# Designing a minibinder against a LuxR-related regulator

## The starting design

The starting design was a 63-residue minibinder that laid two helices against a largely helical surface of its target, a LuxR C-terminal-related transcriptional regulator from Methylobacterium. All structures and effects on binding described here were computed from a prediction model's assessment of the interface, and none was measured.

Target sequence: MSASARDILRLIQQISGAEVAHHVREACMGKRVSLSVVAMMSDAHPFRRILDRPAMAQLIEIVRHDLRRGDHVRFPTRIESAYLRDREARAERLRQLITAGLSTGDIARAARVSSRTVENHRARMRREGLSPQEIQS

Starting binder sequence: TAREEAERVGRESKREILDFIEGYPKAREPMDAGAYERLADLIDRLGRRWDRKKRRADAEDAA

Here is the predicted structure of the unmutated complex.
């Protein structure tokens, strides 16, 4: 399974904190970064300039299957990153409103999206996890 | 040739790193901080060797 830039940044945040993950995002913005073993063990690798030695080892251990394939991870540009953040924020707001039990009409109005968008998101949530009806009390 | 040597060192380094990782979590235990330090030392040693071989190969190819 190939890792995405979002997955890699989330792992780096878990390993080394949000500040380190932010530095990696800024340093790699708009670039393709190799996950091959030979690239990652080189001092020239962009992650090695930011992560400390044990954090780099931990990352390599976690993503070892990608190292075996030698995949690349493409980091979004500044414009793409802003768009993705806005899209993720909207998705999170929709999840909160759906979990709170608001009607489709109320959610559509509050989040300024179509009722179809709300229903598509409900379906996505059902595929990914429990609906509000399954939550006790 | 220097390129053939760099390629061999790269393959061997990959094998060593993956063998360390795949052999470590015996009985499904996660790696501890000491294990990550030892893996980091291995990566650093192999990375320095790889960087030297790659530089030599690149210089030979440019000649």

The binder's first helix ran past target Val37 and Met41 toward Arg64 and Arg68. Its second helix covered target Ala57, presented acidic side chains to Arg48 and Arg53, and reached a loop carrying Ser42 and Asp43. Each variant was made from, and compared with, the current lead, which at first was this design.

## Along the second helix

The first variant had proline in place of binder Leu46, which only grazed target Met41. Predicted affinity fell steeply, and the binder could not be placed with confidence. Since leucine made so little contact, the likely cause lay in the fold: proline lacks the amide hydrogen needed to continue a helix.

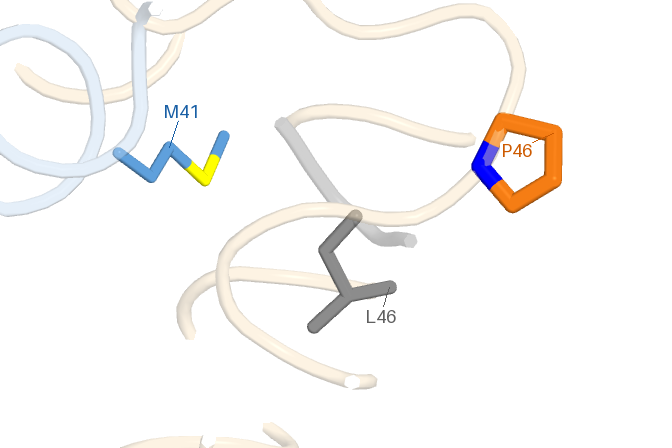
Proline in place of binder Leu46 near target Met41, laid onto the earlier design's pose, with the old side chain gray, the new one orange and target residues blue. Throughout, dashed lines are the polar contacts of just the one model drawn; the text goes by what most predictions agree on, which may be fewer bonds.

Next came proline in place of binder Tyr36 together with aspartate in place of Glu37. The tyrosine rested against target Ala57, Gln58 and Glu61, hydrogen-bonding to the last, while the glutamate formed a salt bridge with target Arg53. This variant was far inferior by the score and had no reliable binding pose. Losing the ring or shortening the acid's reach could each have mattered.

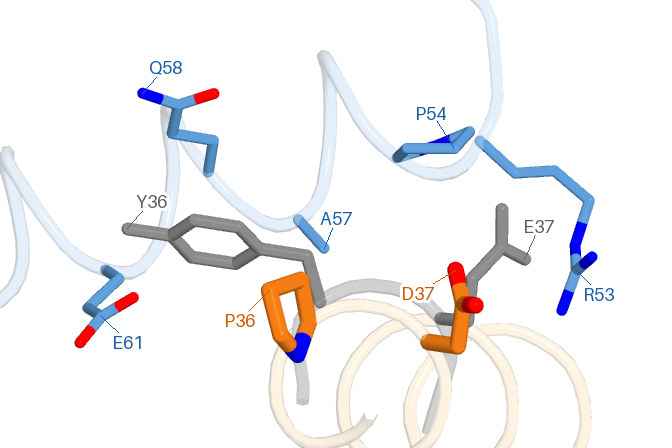
Proline and aspartate in place of binder Tyr36 and Glu37, beside target Arg53, Pro54, Ala57, Gln58 and Glu61.

Alanine in place of binder Trp50 removed a large ring that lay on target Val38 and Met41. Predicted affinity was essentially unchanged, and the lead kept tryptophan. Alanine retained only a faint contact with Met41, so the ring's packing apparently contributed little.

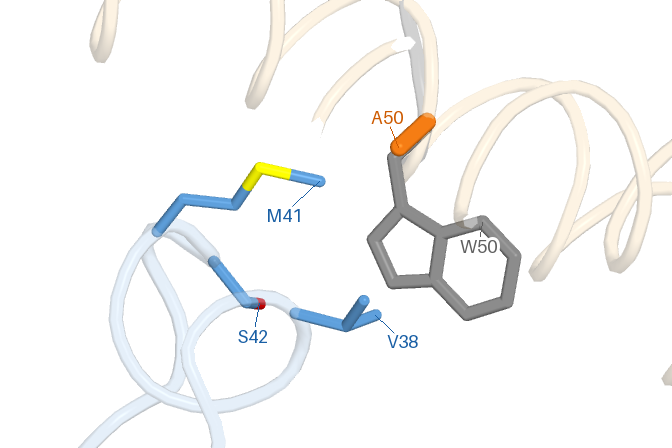
Alanine in place of binder Trp50, with target Val38, Met41 and Ser42.

## The amino terminus and first helix

One variant combined serine in place of binder Thr1, which had no persistent target contact, with aspartate in place of Glu22, which formed a salt bridge with target Arg68. It was superior by the score and became the current lead. Ser1 also stayed clear of the target, whereas Asp22 paired with target Arg64. The switch of arginine partner was a plausible explanation, although neither change was tested alone.

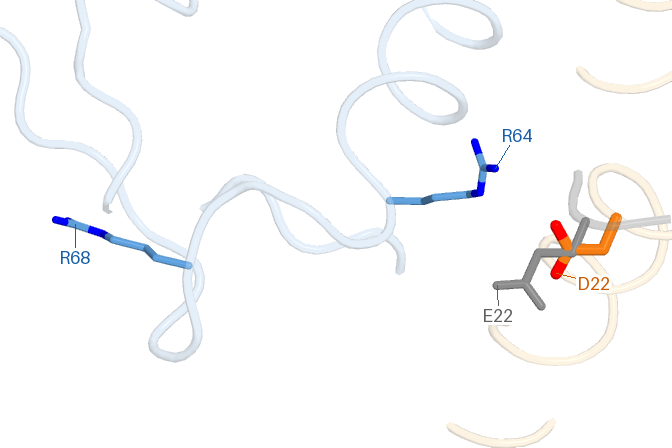
Aspartate in place of binder Glu22, with target Arg64 and Arg68.

Leucine in place of binder Ile21 altered a side chain lying against target Glu61 and Arg64. Predicted affinity fell. Leucine touched the same two residues, so the contacts offered no explanation; isoleucine's branch close to the backbone may have fitted the space more closely.

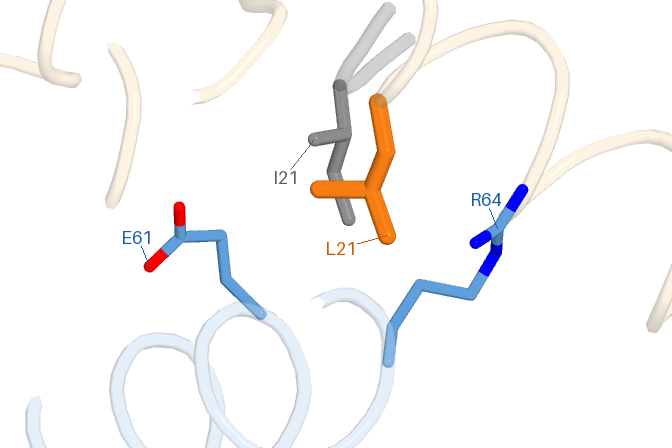
Leucine in place of binder Ile21, against target Glu61 and Arg64.

The following variant put leucine in place of binder Lys14, which leaned on target Val37. By the score it was greatly inferior. Leucine still met Val37, and target Met41 exchanged its contact with binder Ser13 for one with Ile17. This hinted at a shift of the helix, though it hardly accounted for so large a loss.

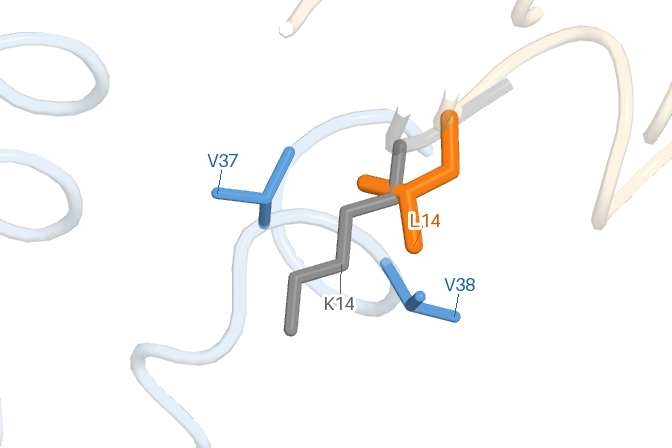
Leucine in place of binder Lys14, near target Val37 and Val38.

## Around the start of the second helix

Binder Ala40 sat against target Arg53. With isoleucine in place of this alanine, predicted affinity dropped sharply and no dependable pose emerged. The bulky, branched side chain probably could not fit where the helix approached the arginine, which also paired with neighbouring binder acids.

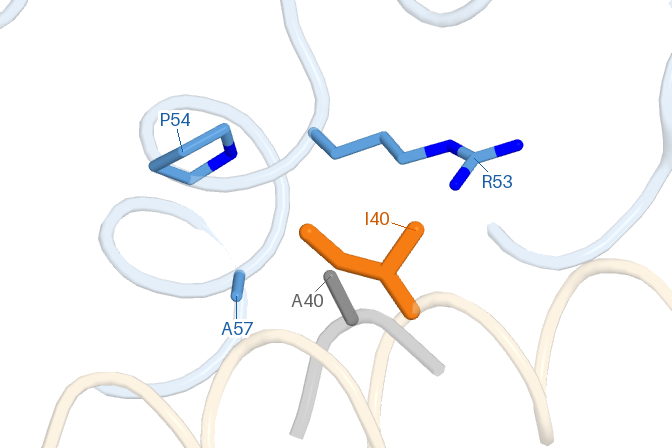
Isoleucine in place of binder Ala40, facing target Arg53, Pro54 and Ala57.

Alanine was then tried in place of binder Gly34, a residue without lasting target contact. Predicted affinity rose, and the change was carried forward. Ala34 made no steady contact either. Because alanine favors helix formation more than glycine does, it may have steadied the stretch that presented Tyr36 and Glu37.

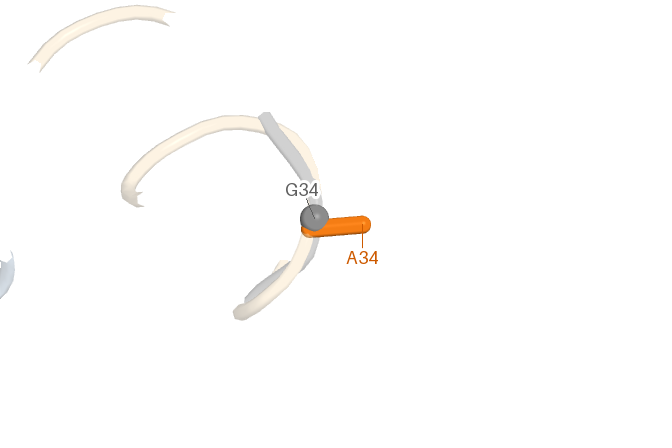
Alanine in place of binder Gly34, with no target residue close enough to be drawn.

Two aromatic residues were changed together, with histidine in place of binder Tyr36 and phenylalanine in place of Trp50. The former had contacted target Ala57, Gln58 and Glu61, and the latter target Val38 and Met41. The result was inferior by the score. Phe50 kept both partners, while His36 held Gln58 and the hydrogen bond to Glu61 but lost the packing on Ala57 and Glu61. Given the earlier tolerance of alanine at position 50, the smaller ring at 36 seemed the likelier cause, though it was not isolated.

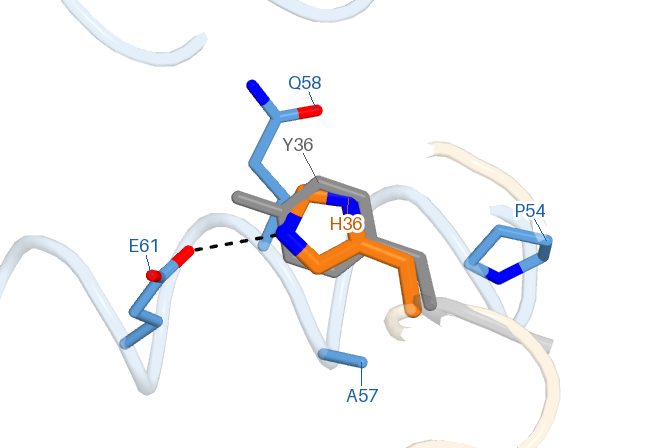
Histidine in place of binder Tyr36, with target Pro54, Ala57, Gln58 and Glu61.

## Across the face from target Val38 to Arg64

Alanine in place of binder Gly10 was paired with arginine in place of Ser13. The glycine had brushed target Val38, and the serine had rested on target Met41. A large fall in predicted affinity followed, and the model found no convincing placement. Both changes added bulk, and one added charge, beside nonpolar residues; either might have obstructed the helix.

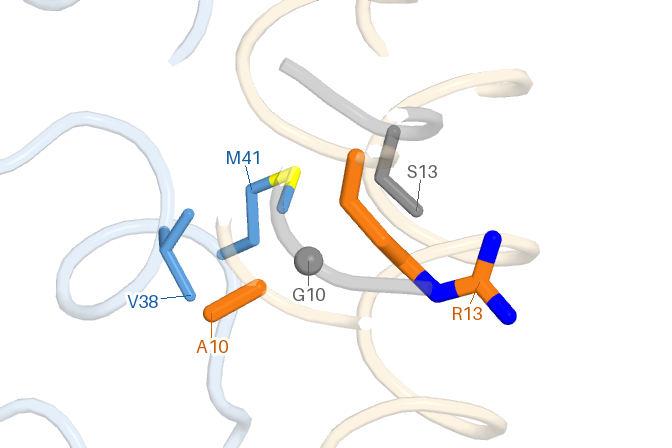
Alanine and arginine in place of binder Gly10 and Ser13, by target Val38 and Met41.

Proline in place of binder Tyr36 was also examined alone, again removing the contacts with target Ala57, Gln58 and Glu61. It proved far inferior by the score, with the pose unresolved. This change was therefore sufficient for a large loss without aspartate at 37, presumably through lost ring contacts, a disturbed helix, or both.

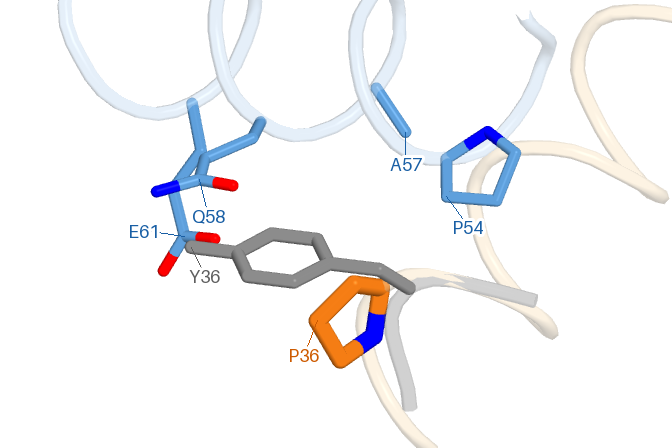
Proline in place of binder Tyr36, opposite target Pro54, Ala57, Gln58 and Glu61.

Binder Leu18 lay along target Arg64. Threonine in place of this leucine left predicted affinity about level and was not retained. The shorter residue scarcely reached the arginine, suggesting that nonpolar packing there was dispensable.

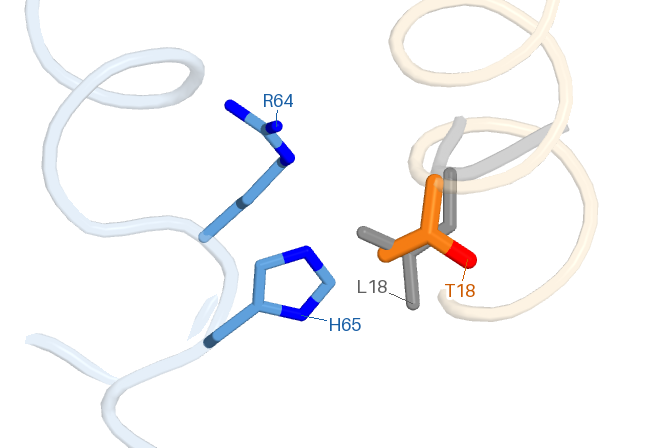
Threonine in place of binder Leu18, near target Arg64 and His65.

The same contact with target Arg64 was probed with aspartate in place of binder Leu18. This variant was superior by the score and took over as the current lead. Asp18 formed a salt bridge with Arg64, while binder Ile17 lost a contact with target Val37. As threonine had made no real difference, the gain probably came from the negative charge, one helical turn from Asp22.

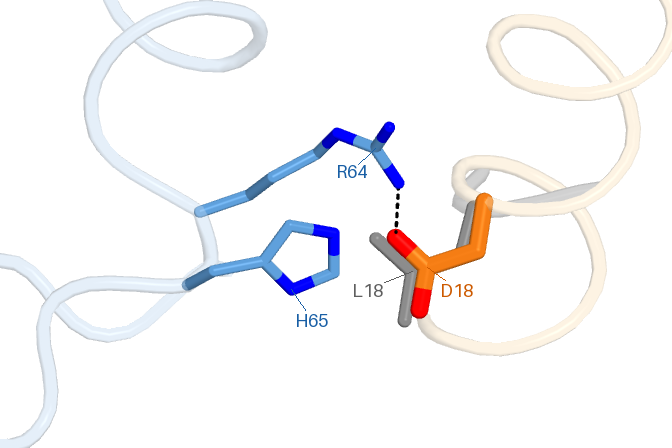
Aspartate in place of binder Leu18, near target Arg64 and His65.

## The target loop and other contacts

A double variant placed glutamate in place of both binder Tyr36 and Asp51. The tyrosine by then touched target Pro54 as well as Ala57, Gln58 and Glu61. The aspartate lay against target Ser42 and hydrogen-bonded to it and to the backbone of Asp43, despite the latter's like charge. Predicted affinity fell heavily, and the pose became uncertain. Losing the ring and putting an acid beside Glu61 offered one explanation, but Glu51 may have contributed.

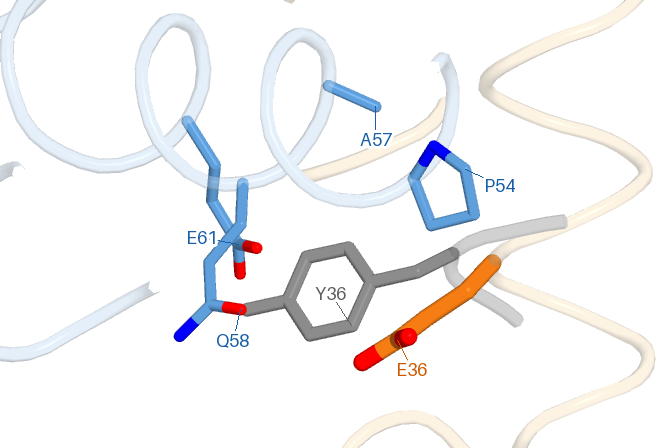
Glutamate in place of binder Tyr36, with target Pro54, Ala57, Gln58 and Glu61.

Tyrosine in place of binder Gly47 enlarged a residue that hardly met target Met41. The score judged it inferior. Tyr47 packed against target Met41, Ser42 and Asp43 and hydrogen-bonded to Asp43, and binder Ala40 gained a backbone hydrogen bond to target Arg53. However, binder Ile43, Asp44 and Asp51 lost, respectively, the packing on target Ile60, the salt bridge to Arg48 and the hydrogen bond to Ser42. The ring seemingly won its contacts by displacing more useful ones.

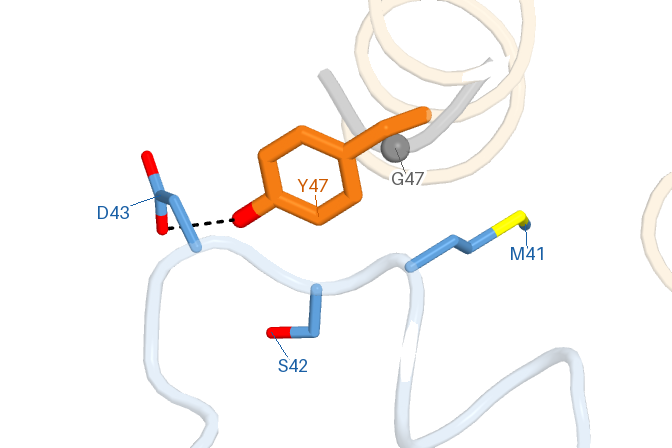
Tyrosine in place of binder Gly47, with target Met41, Ser42 and Asp43.

Glutamate was next put in place of both binder Lys14, which touched target Val37, and Asp51, which engaged target Ser42 and Asp43. Predicted affinity declined. Glu14 contacted target Val37 and Val38. Glu51 kept Ser42 and escaped the close approach of like charges, but lost the backbone hydrogen bond to Asp43. That loss or the removal of lysine could have been responsible.

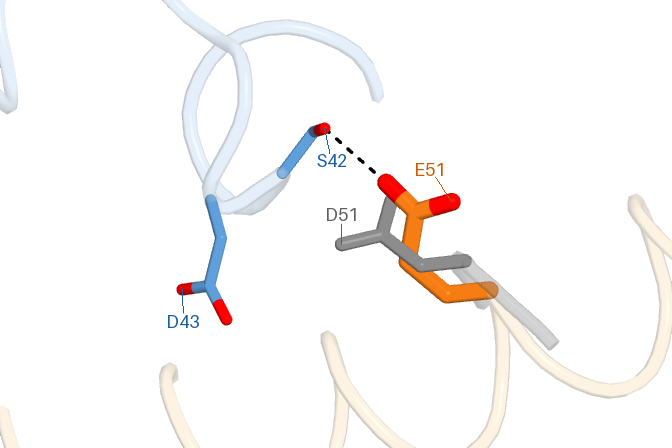
Glutamate in place of binder Asp51, beside target Ser42 and Asp43.

Glycine in place of binder Asp18 was combined with histidine in place of Asp51, altering the partners of target Arg64 and of the Ser42 and Asp43 loop. The variant was much inferior by the score. Gly18 and His51 made only glancing contact with Arg64 and Asp43, respectively, although binder Trp50 gained packing on target Ser42. A salt bridge and the loop hydrogen bonds vanished together, and glycine may have loosened the helix, so no single cause could be assigned.

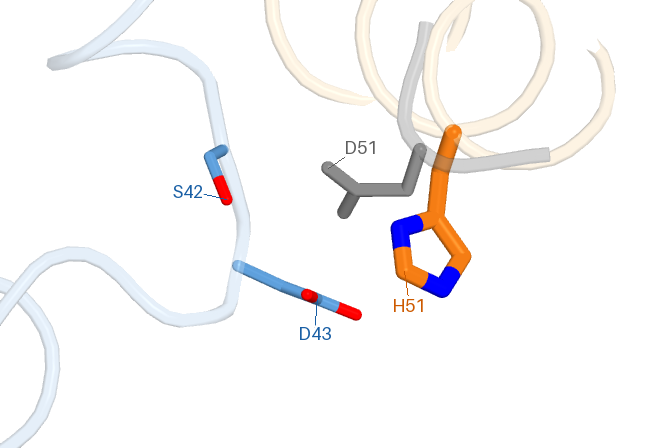
Histidine in place of binder Asp51, beside target Ser42 and Asp43.

## What the target wants from a binder

The best design overall carried Ser1, Asp18, Asp22 and Ala34. It was far superior to the start by the score, and its interface was predicted with confidence.

Final binder sequence: SAREEAERVGRESKREIDDFIDGYPKAREPMDAAAYERLADLIDRLGRRWDRKKRRADAEDAA

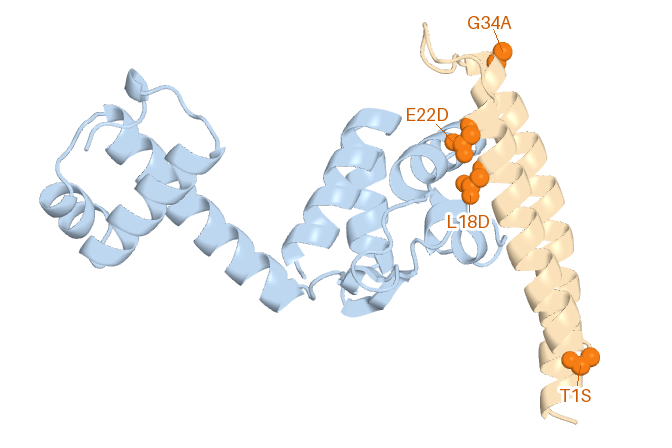
The whole final complex, with the target pale blue, the binder pale orange and the side chains that differ from the start as orange spheres.

The predictions favored acids facing the target's arginines, notably aspartates at binder positions 18 and 22 for Arg64. Binder Glu37, Asp41 and Asp44 paired with target Arg53, and Asp44 also with Arg48, although none was varied alone. Tyrosine was preferred at binder position 36, spanning target Pro54, Ala57 and Gln58 and hydrogen-bonding to Glu61. Beside it, binder Leu39 and Ile43 supplied nonpolar packing that was never varied.

Elsewhere in the binder, the predictions favored isoleucine at 21, lysine at 14, small residues at 40 and 47, and helix-forming alanine at 34. Aspartate at 51, for the target loop, and small residues at 10 and 13 were supported only by paired changes, while the ring at 50 appeared optional. The changes to avoid were proline in the second helix, loss of Tyr36, and added bulk where the binder already lay close to the target.